# Substitutions in a nanobody designed against a PqqD family protein

The target was a PqqD family protein from unclassified Bacteroidota, possibly a single domain of it.

Target sequence: MIDSNLILHKNPYIVSKVIDNDYLLIPIVEETMDMNNIFGISDVGAFIWDNIDGNTSINEIINKVISEYEIDEDIASLDVNEFIKDCFSQNLLNEVSVE

Starting nanobody, numbered sequentially along the chain: QVQLVESGGGLVQAGGSLRLSCAVSGRTSGTYDMGWFRQAPGKEREFVAGINFSGRKTYVADSAKGRFTISRDNAKNSVYLQMDSLKPEDTALYYCAAVPAHALHFFDIEEDYDYWGQGTQVTVSS

Backbone model:
């Protein structure tokens, strides 16, 4: 289980863009967007991603999802934790370092 | 486990309309984005339309644009495909599919969907 007190930040070599109604996460390789290895994220995923800013804890993000989508805490916690887990597995996120 | 059951298929003359429904039941483990796919005999299954959890974003394949409308009613755990101006080329088995909304996915990529219904037959006569 991911510690809900953790604060995350985005991998600086990942760019997000909206293209034709799709929210895309695009790796930068050798200073160029790698359009052959892009990730699509949905409305819920995009909302979570946009709230990952190096200053907001996972628990705070869960509370924002509850409010935005009017869903139960258990459902929101699952959505947030699974999105973050998937992002870690794809090297899209980092923990904020303390010292 | 999420279960998806399609209904509303049938035989209709060209130019007619049908409304497909997809009932979502079972134990849910998060929020879901939904899609409709179809498969004509001897052809690969293809994307028709998709809708996000909130219902605010929809996606419609070029072949169906302007004729088909996807919608959902989360209070009823149901997704709908309104099909107007039907053509014989729309004859296919229509599938409802679901993917967790938190997943990294694209709406038109069949392999990104985790759960599938058994399909409902739509037949459009000339």
């Amino acid at each position: 289980m991911i510690d809900s007190n953790l604060i995350l930040h985005k991998n600086p070599y990942i760019v997000s863009k909206v293209i034709d109604n799709d929210y895309l996460l695009i790796p930068i390789v050798e200073e160029t967007m790698d359009m052959n290895n892009i990730f699509g994220i949905s409305d819920v995923g995009a909302f979570i991603w946009d709230n990952i800013d190096g200053n907001t804890s996972i628990n705070e993000i869960i509370n924002k999802v509850i409010s935005e989508y009017e869903i139960d805490e258990d459902i929101a916690s699952l959505d947030v934790n699974e999105f973050i887990k998937d992002c870690f597995s794809q090297n899209l996120l980092n923990e904020v370092s303390v010292e | 486990q999420v279960q998806l059951v399609e209904s509303g298929g049938g035989l209709v003359q060209a130019g007619g309309s049908l409304r497909l429904s997809c009932a979502v039941s079972g134990r849910t483990s998060g929020t879901y984005d939904m899609g409709w796919f179809r498969q004509a005999p001897g052809k690969e299954r293809e994307f028709v339309a998709g809708i996000n959890f909130s219902g605010r974003k929809t996606y419609v394949a070029d072949s169906a644009k302007g004729r088909f409308t996807i919608s959902r009613d989360n209070a009823k755990n149901s997704v709908y495909l309104q099909m107007d101006s039907l053509k014989p080329e729309d004859t296919a088995l229509y599938y409802c599919a679901a993917v967790p909304a938190h997943a990294l996915h694209f709406f038109d990529i069949e392999e990104d969907y985790d759960y599938w219904g058994q399909g409902t037959q739509v037949t459009v006569s000339s």

All structures and outcomes here were computed rather than measured, so every statement about binding is a prediction.

## Trial 1

G to S at position 30 and D to L at position 33, both in CDR1, were predicted to be strongly deleterious together. The binder's G30 had only grazed target I75, L78 and D79, while its D33 had hydrogen-bonded to target S42. Leucine cannot make that side-chain bond, but the variant could not be placed reliably on the target, and neither substitution was tested alone.

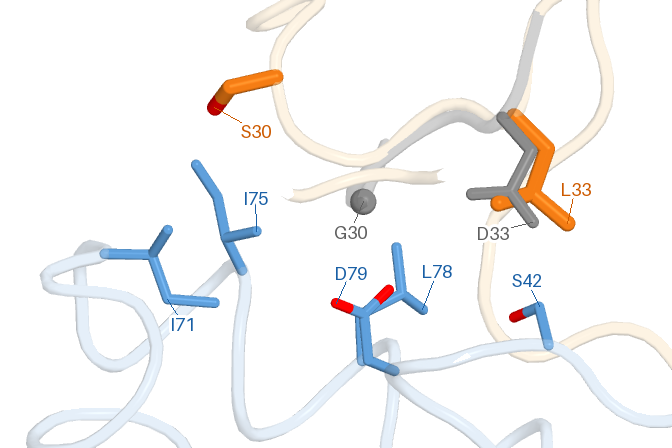
G to S at position 30 and D to L at position 33, overlaid on the parent's pose near target S42, I75, L78 and D79, with old side chains gray, new ones orange and target residues blue. Only one of the repeated predictions is pictured each time, with dashes for its possible hydrogen bonds; the text goes by what most predictions agree on, which may be fewer bonds.

## Trial 2

R to H at position 56, in CDR2, was predicted to be neutral. The arginine had formed a salt bridge with target E68. The shorter histidine found no stable partner, although binder F107 came to rest against target S42. The bridge was apparently dispensable or compensated for, and the parent sequence was kept.

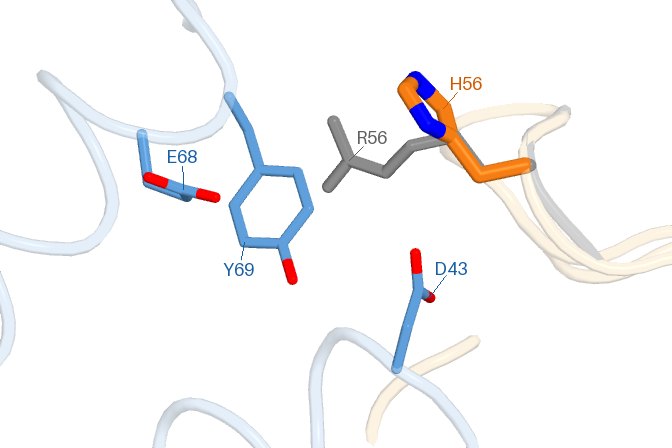
R to H at position 56, with target D43, E68 and Y69.

## Trial 3

A strongly deleterious effect was predicted for N to K at position 52, in CDR2. The asparagine had leaned against target D43. Lysine kept that contact, added a salt bridge to the same residue and touched target S42. These gains do not explain the outcome, though the cost of stripping water from a charged amine may have outweighed them.

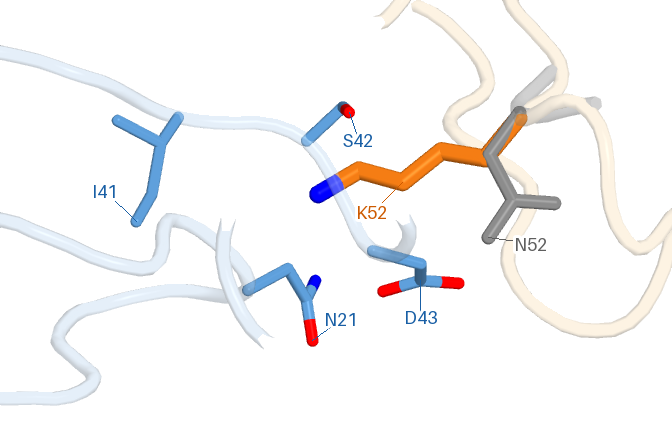
N to K at position 52, with target N21, I41, S42 and D43.

## Trial 4

T to E at position 31, in CDR1, was predicted to be strongly deleterious. The threonine had sat against target I71 and D79, hydrogen-bonding to D79 through both backbone and side chain. Glutamate made only glancing contact there, plausibly because it was too long and shared the aspartate's charge.

Binder L104 gained a contact with target I41, but the binder lost the hydrogen bonds from D33 and S54 to target S42 and D43, along with the contact between its F53 and target I71.

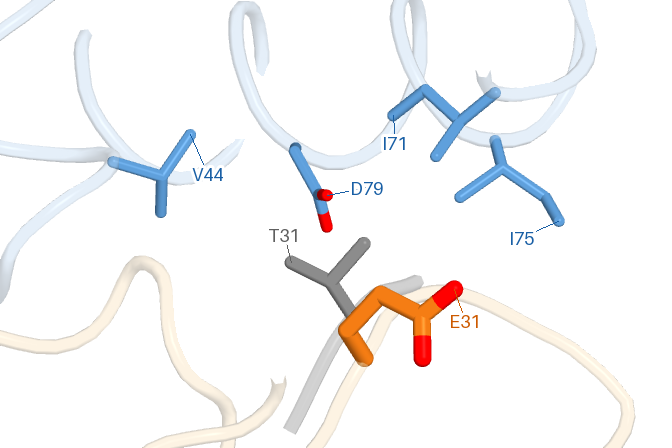
T to E at position 31, with target V44, I71, I75 and D79.

## Trial 5

In CDR3, F to Q at position 106 was predicted to be deleterious. The ring had covered target L24, on a strand, and the loop residues I38, F39 and G40. Glutamine reached only L24, suggesting that this largely hydrophobic patch needed a broad nonpolar partner. Binder T31 also eased away from target D79, and binder D33 lost its bond to target S42.

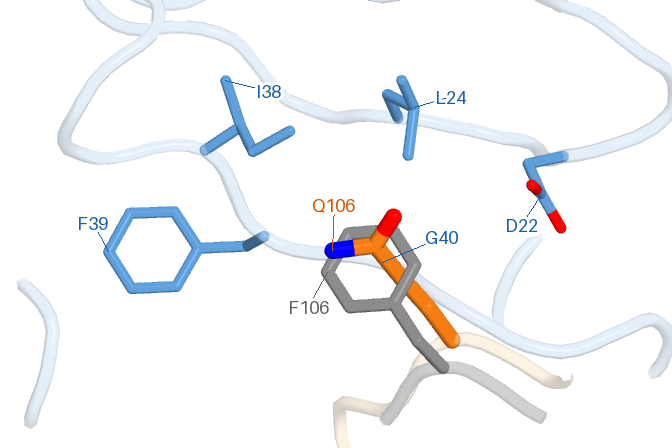
F to Q at position 106, with target D22, L24, I38, F39 and G40.

## Trial 6

A to V at position 101, in CDR3, was predicted to be beneficial. Valine preserved the alanine's backbone hydrogen bond to target S42 and its contact with V44, and also reached D79. The extra methyl groups probably filled spare room between these helical residues, V44 and D79.

There were losses too: binder T31 no longer nestled against target D79, D33 lost its bond to target S42, and F53 left target Y69. This variant became the parent sequence.

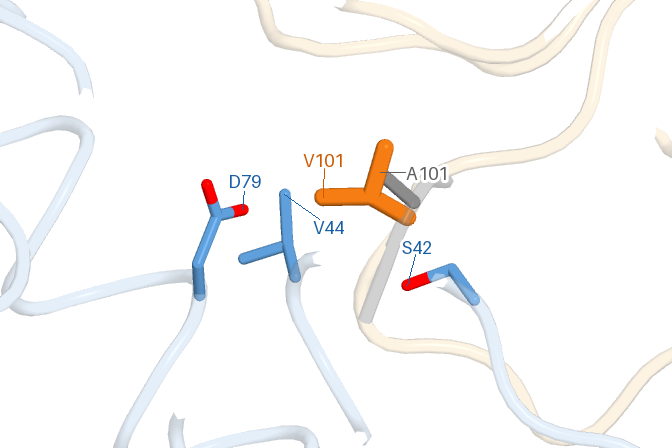
A to V at position 101, with target S42, V44 and D79.

## Trial 7

The prediction for F to P at position 106 was strongly deleterious. No dependable binding mode emerged. Proline removed the ring that had covered target L24 and I38 to G40, and its constrained backbone may also have distorted CDR3. As with glutamine, the result pointed to a need for a large hydrophobic side chain here.

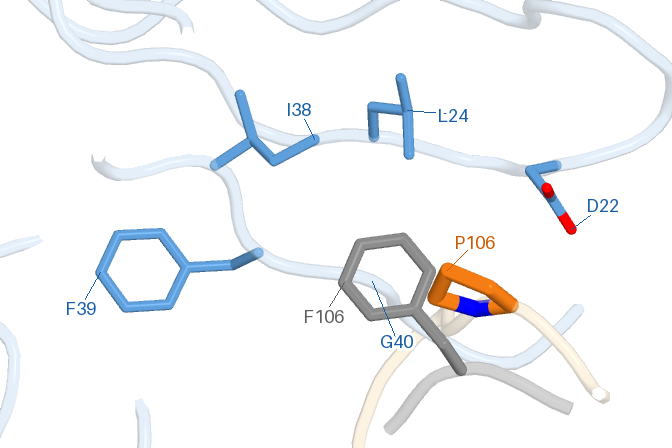
F to P at position 106, overlaid on the parent's pose near target D22, L24, I38, F39 and G40.

## Trial 8

H to K at position 105, in CDR3, was predicted to be deleterious. Both residues made a main-chain hydrogen bond with the backbone of target G40, but only histidine also lay against target S42. The compact ring seemed to suit this loop better than a flexible, charged chain did.

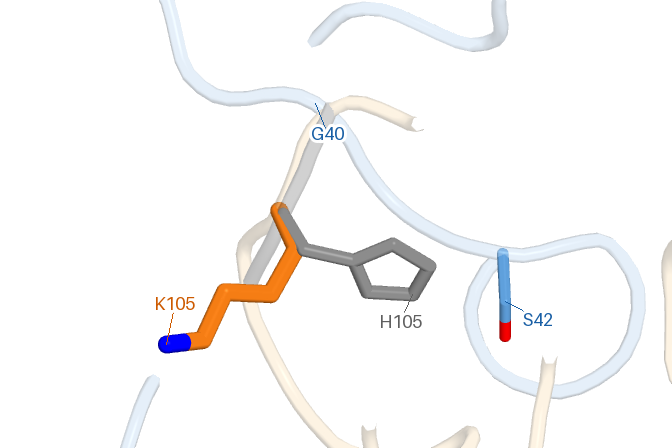
H to K at position 105, with target G40 and S42.

## Trial 9

D to Y at position 33, in CDR1, combined with Y to I at position 59, in CDR2, was predicted to be strongly deleterious. Binder D33 had been close to the like-charged target D43, while binder Y59 had touched target N21 and hydrogen-bonded to its backbone. Any relief of repulsion came with added bulk at 33 and the loss of a hydroxyl at 59. The modelled complex was too uncertain to show which mattered.

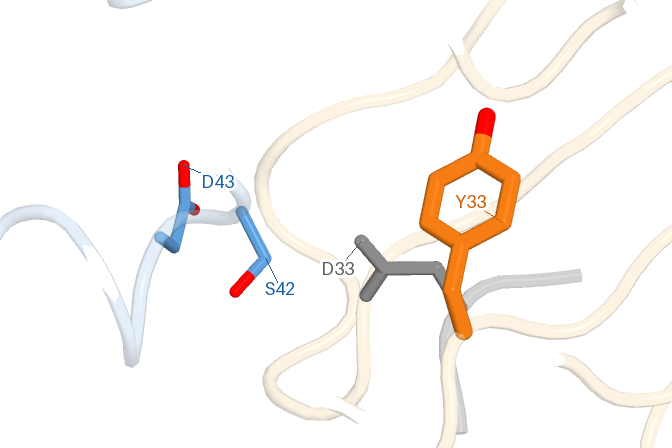
D to Y at position 33, with target S42 and D43.

## Trial 10

Y to R at position 59 came out as neutral in the prediction. Arginine gave up the tyrosine's contacts with target N21 for a hydrogen bond to the backbone of D20 and a salt bridge with D22. Binder K57 meanwhile bonded to the backbone of target N21. This looked like an even exchange of polar contacts, and the parent sequence retained tyrosine.

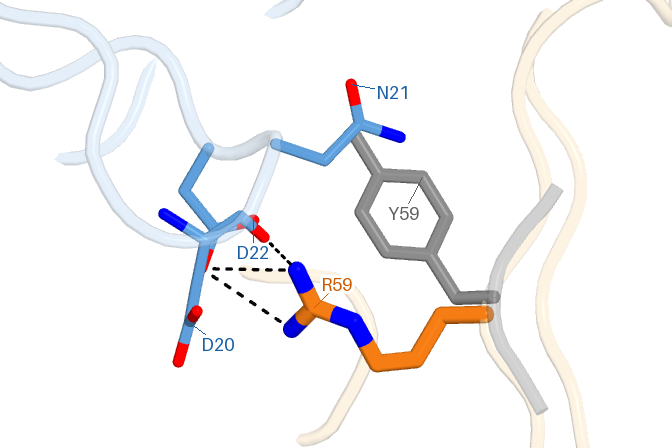
Y to R at position 59, with target D20, N21 and D22.

## Trial 11

Together, S to L at position 29, in CDR1, and H to R at position 102, in CDR3, were predicted to be strongly deleterious. The serine had merely brushed target I75, whereas the histidine had lain along a target helix at D79, E82 and F83. The better-engaged histidine was the likelier loss, but without a trustworthy pose that remained a guess.

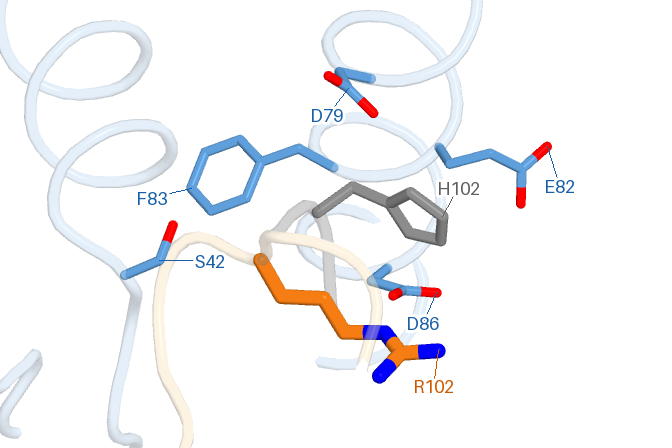
H to R at position 102, overlaid on the parent's pose near target S42, D79, E82, F83 and D86.

## Trial 12

Y to Q at position 59, paired with A to F at position 103 in CDR3, was predicted to be strongly deleterious. The tyrosine had engaged target N21, and the alanine had just reached target G40 and D86. The variant settled into no convincing orientation. Since position 59 had tolerated arginine, crowding by the new ring at 103 was plausible, though it was never tested separately.

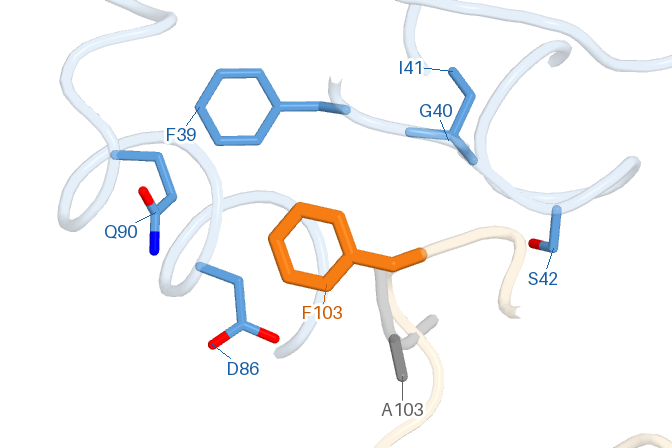
A to F at position 103, with target F39, G40, I41, S42, D86 and Q90.

## Trial 13

A strongly deleterious outcome was predicted for K to Q at position 57, in CDR2, with H to R at position 102. The binder's contact at 57 moved from target N21 to Y23. R102 formed a salt bridge with target D79 and touched L78 and E82, but lost the histidine's contact with F83, which binder L104 picked up.

Both variants carrying R102 fared badly, hinting that a ring against target F83 was worth more than a complementary charge. Each, however, carried a second substitution.

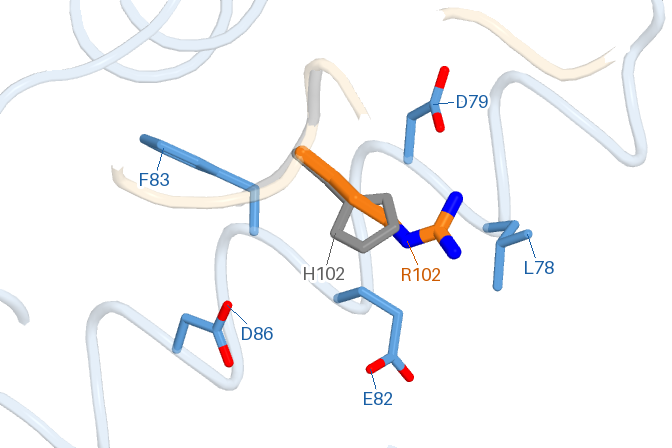
H to R at position 102, with target L78, D79, E82, F83 and D86.

## Trial 14

N to Y at position 52 was predicted to be beneficial. The asparagine had touched and hydrogen-bonded to target D43. Tyrosine spread across target Y23, S42 and D43 and hydrogen-bonded to the backbone of N21. Unlike lysine, it offered a broad, uncharged surface with a polar tip, which probably suited the site.

Binder D33 regained its bond to target S42, and F53 settled against target V44 and Y69. In exchange, binder Y59 let go of target N21 and V101 lost its backbone bond to target S42. Y52 joined V101 in the parent sequence.

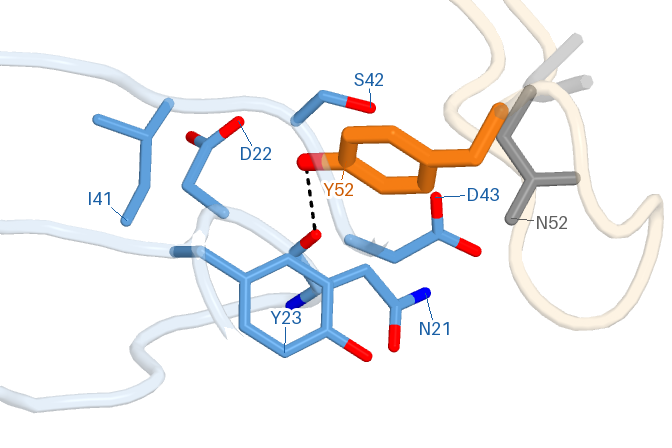
N to Y at position 52, with target N21, D22, Y23, I41, S42 and D43.

## Trial 15

T to H at position 58, in CDR2, and H to W at position 102 were jointly predicted to be neutral. Position 58 bonded to target N21 through its backbone, which either residue could supply. Tryptophan kept the contacts with target D79, E82 and F83 and extended to D86. A larger ring evidently fitted, but the pair brought no clear gain and was not carried forward.

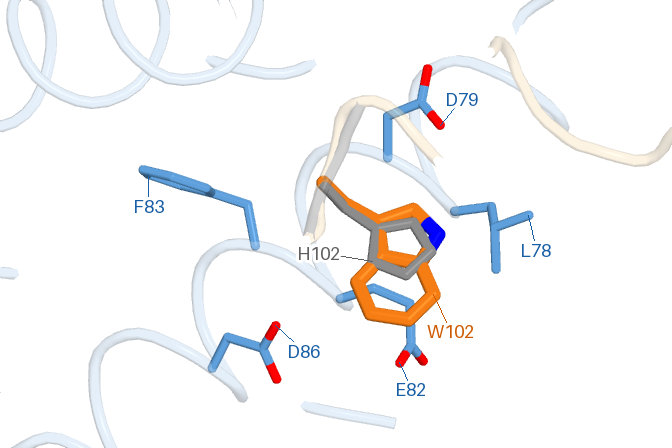
H to W at position 102, with target L78, D79, E82, F83 and D86.

## Trial 16

The combination of S to Y at position 54, in CDR2, and H to N at position 105 was predicted to be deleterious. The serine had hydrogen-bonded to target D43 and touched Y69. Tyrosine gave up that bond, contacted target V44, V65, Y69 and I71, and hydrogen-bonded to D79. N105 kept the backbone bond to target G40.

Nearby, binder G55, Y59 and V101 gained interactions, while T31, D33 and F53 lost those with target I71, S42 and V44, respectively. The new ring may have displaced its neighbours, but replacing H105 had already proved costly once and could also have been responsible.

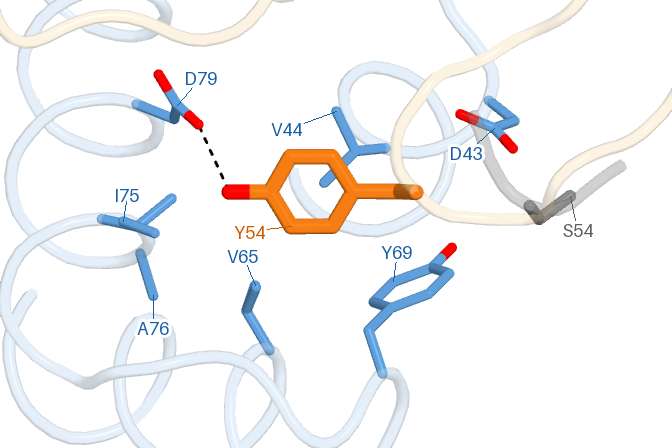
S to Y at position 54, with target D43, V44, V65, Y69, I75, A76 and D79.

## Trial 17

T to H at position 31 was predicted to be deleterious. Histidine kept the contact with target I71 and added I75, but lost the hydrogen bond to D79. Binder F53 came off target V44 and Y69, and V101 off target S42, although L104 reached target Q90. Taken with the glutamate result, this suggested that position 31 needed a small hydrogen-bond donor.

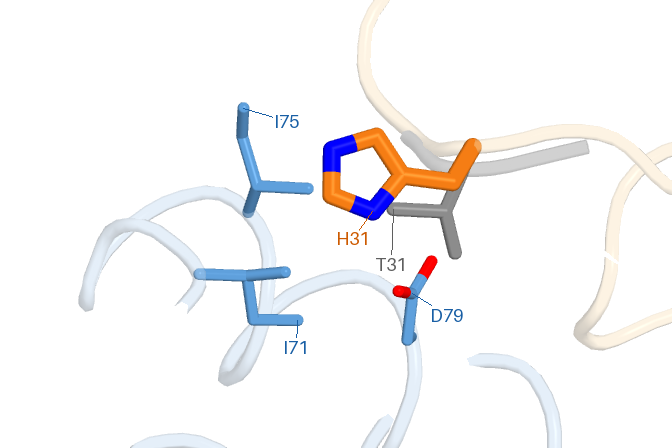
T to H at position 31, with target I71, I75 and D79.

## Trial 18

H to Y at position 102 and L to F at position 104, both in CDR3, were predicted to be beneficial together. Y102 made the same contacts as histidine, with target D79, E82 and F83. Where leucine had touched only target F39, F104 also reached I41, D86, C87, Q90 and L92, spanning loop and helix. Filling that partly hydrophobic pocket was a plausible source of the gain, although neither substitution was isolated.

Binder S54 added a backbone bond to target D43 while leaving Y69, and binder F106 lost touch with target F39. Both substitutions entered the parent sequence.

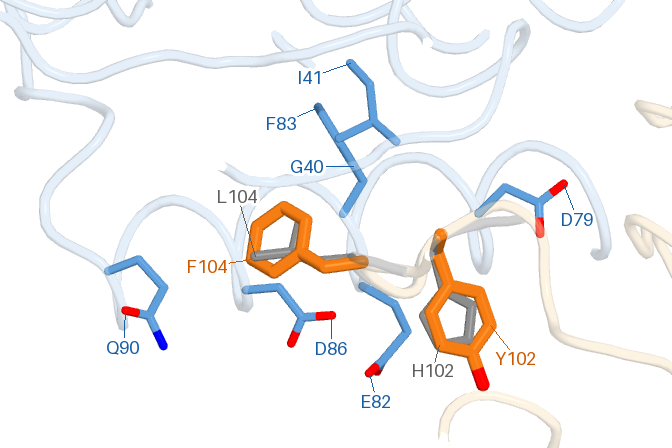
L to F at position 104 and H to Y at position 102, with target G40, I41, D79, E82, F83, D86 and Q90.

## Trial 19

Y to W at position 52 with Y to D at position 102 was predicted to be strongly deleterious. Tryptophan touched only target D43, losing the tyrosine's contacts with Y23 and S42 and its bonds to the N21 and Y23 backbone. D102 still met target D79, E82 and F83, but placed a negative charge beside D79, E82 and D86.

Binder S54 and V101 recovered earlier interactions, while D33 lost target S42 and F53 lost target V44 and Y69. Either the poorer fit at 52 or repulsion at 102 could have explained the decline.

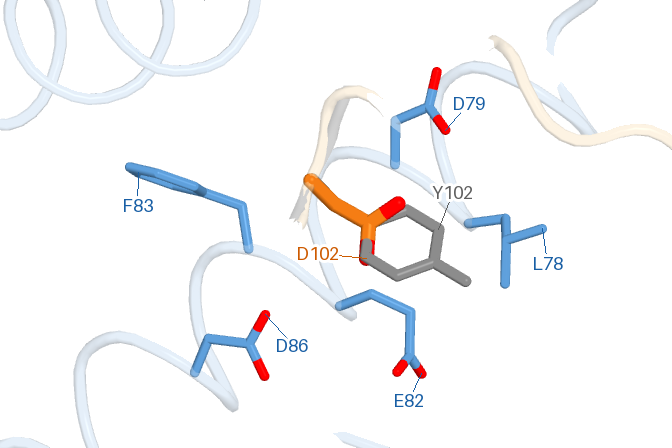
Y to D at position 102, with target L78, D79, E82, F83 and D86.

## What the predictions favor against this target

The best design came from trial 18 and carried Y52, V101, Y102 and F104. Its modelled interface was confident, and it was predicted to bind far better than the starting nanobody.

Final sequence: QVQLVESGGGLVQAGGSLRLSCAVSGRTSGTYDMGWFRQAPGKEREFVAGIYFSGRKTYVADSAKGRFTISRDNAKNSVYLQMDSLKPEDTALYYCAAVPVYAFHFFDIEEDYDYWGQGTQVTVSS

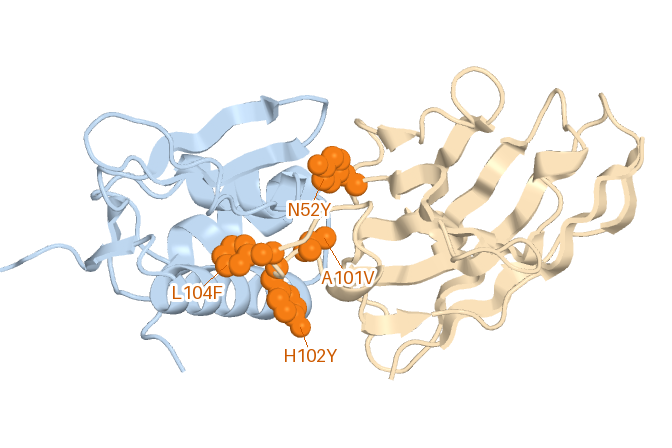
The final complex, with the target pale blue, the binder pale orange and side chains that differ from the start as orange spheres.

The predictions favored close, uncharged packing by CDR3: valine at 101 against target V44 and D79, a ring at 102 over target F83, and phenylalanine at 106 on target L24, I38 and G40. Phenylalanine at 104, between target F39 and Q90, was favored in combination with Y102. At 105, histidine was preferred, with its backbone bonded to target G40.

In the other loops, the models favored tyrosine at 52, reaching from target D43 to N21 and Y23, and threonine at 31, bonded to target D79. Binder F53 covered target V44, Y69 and I71. Binder D33 and S54 bonded to target S42 and D43, though both were only replaced in paired substitutions. Positions 56 and 59 each tolerated a change.

Although the target surface was acidic, none of the new salt bridges came with a predicted gain. The predictions argued against lysine at 52 or 105, larger residues at 31, and losing the ring at 106. Less directly, they also argued against either charge at 102.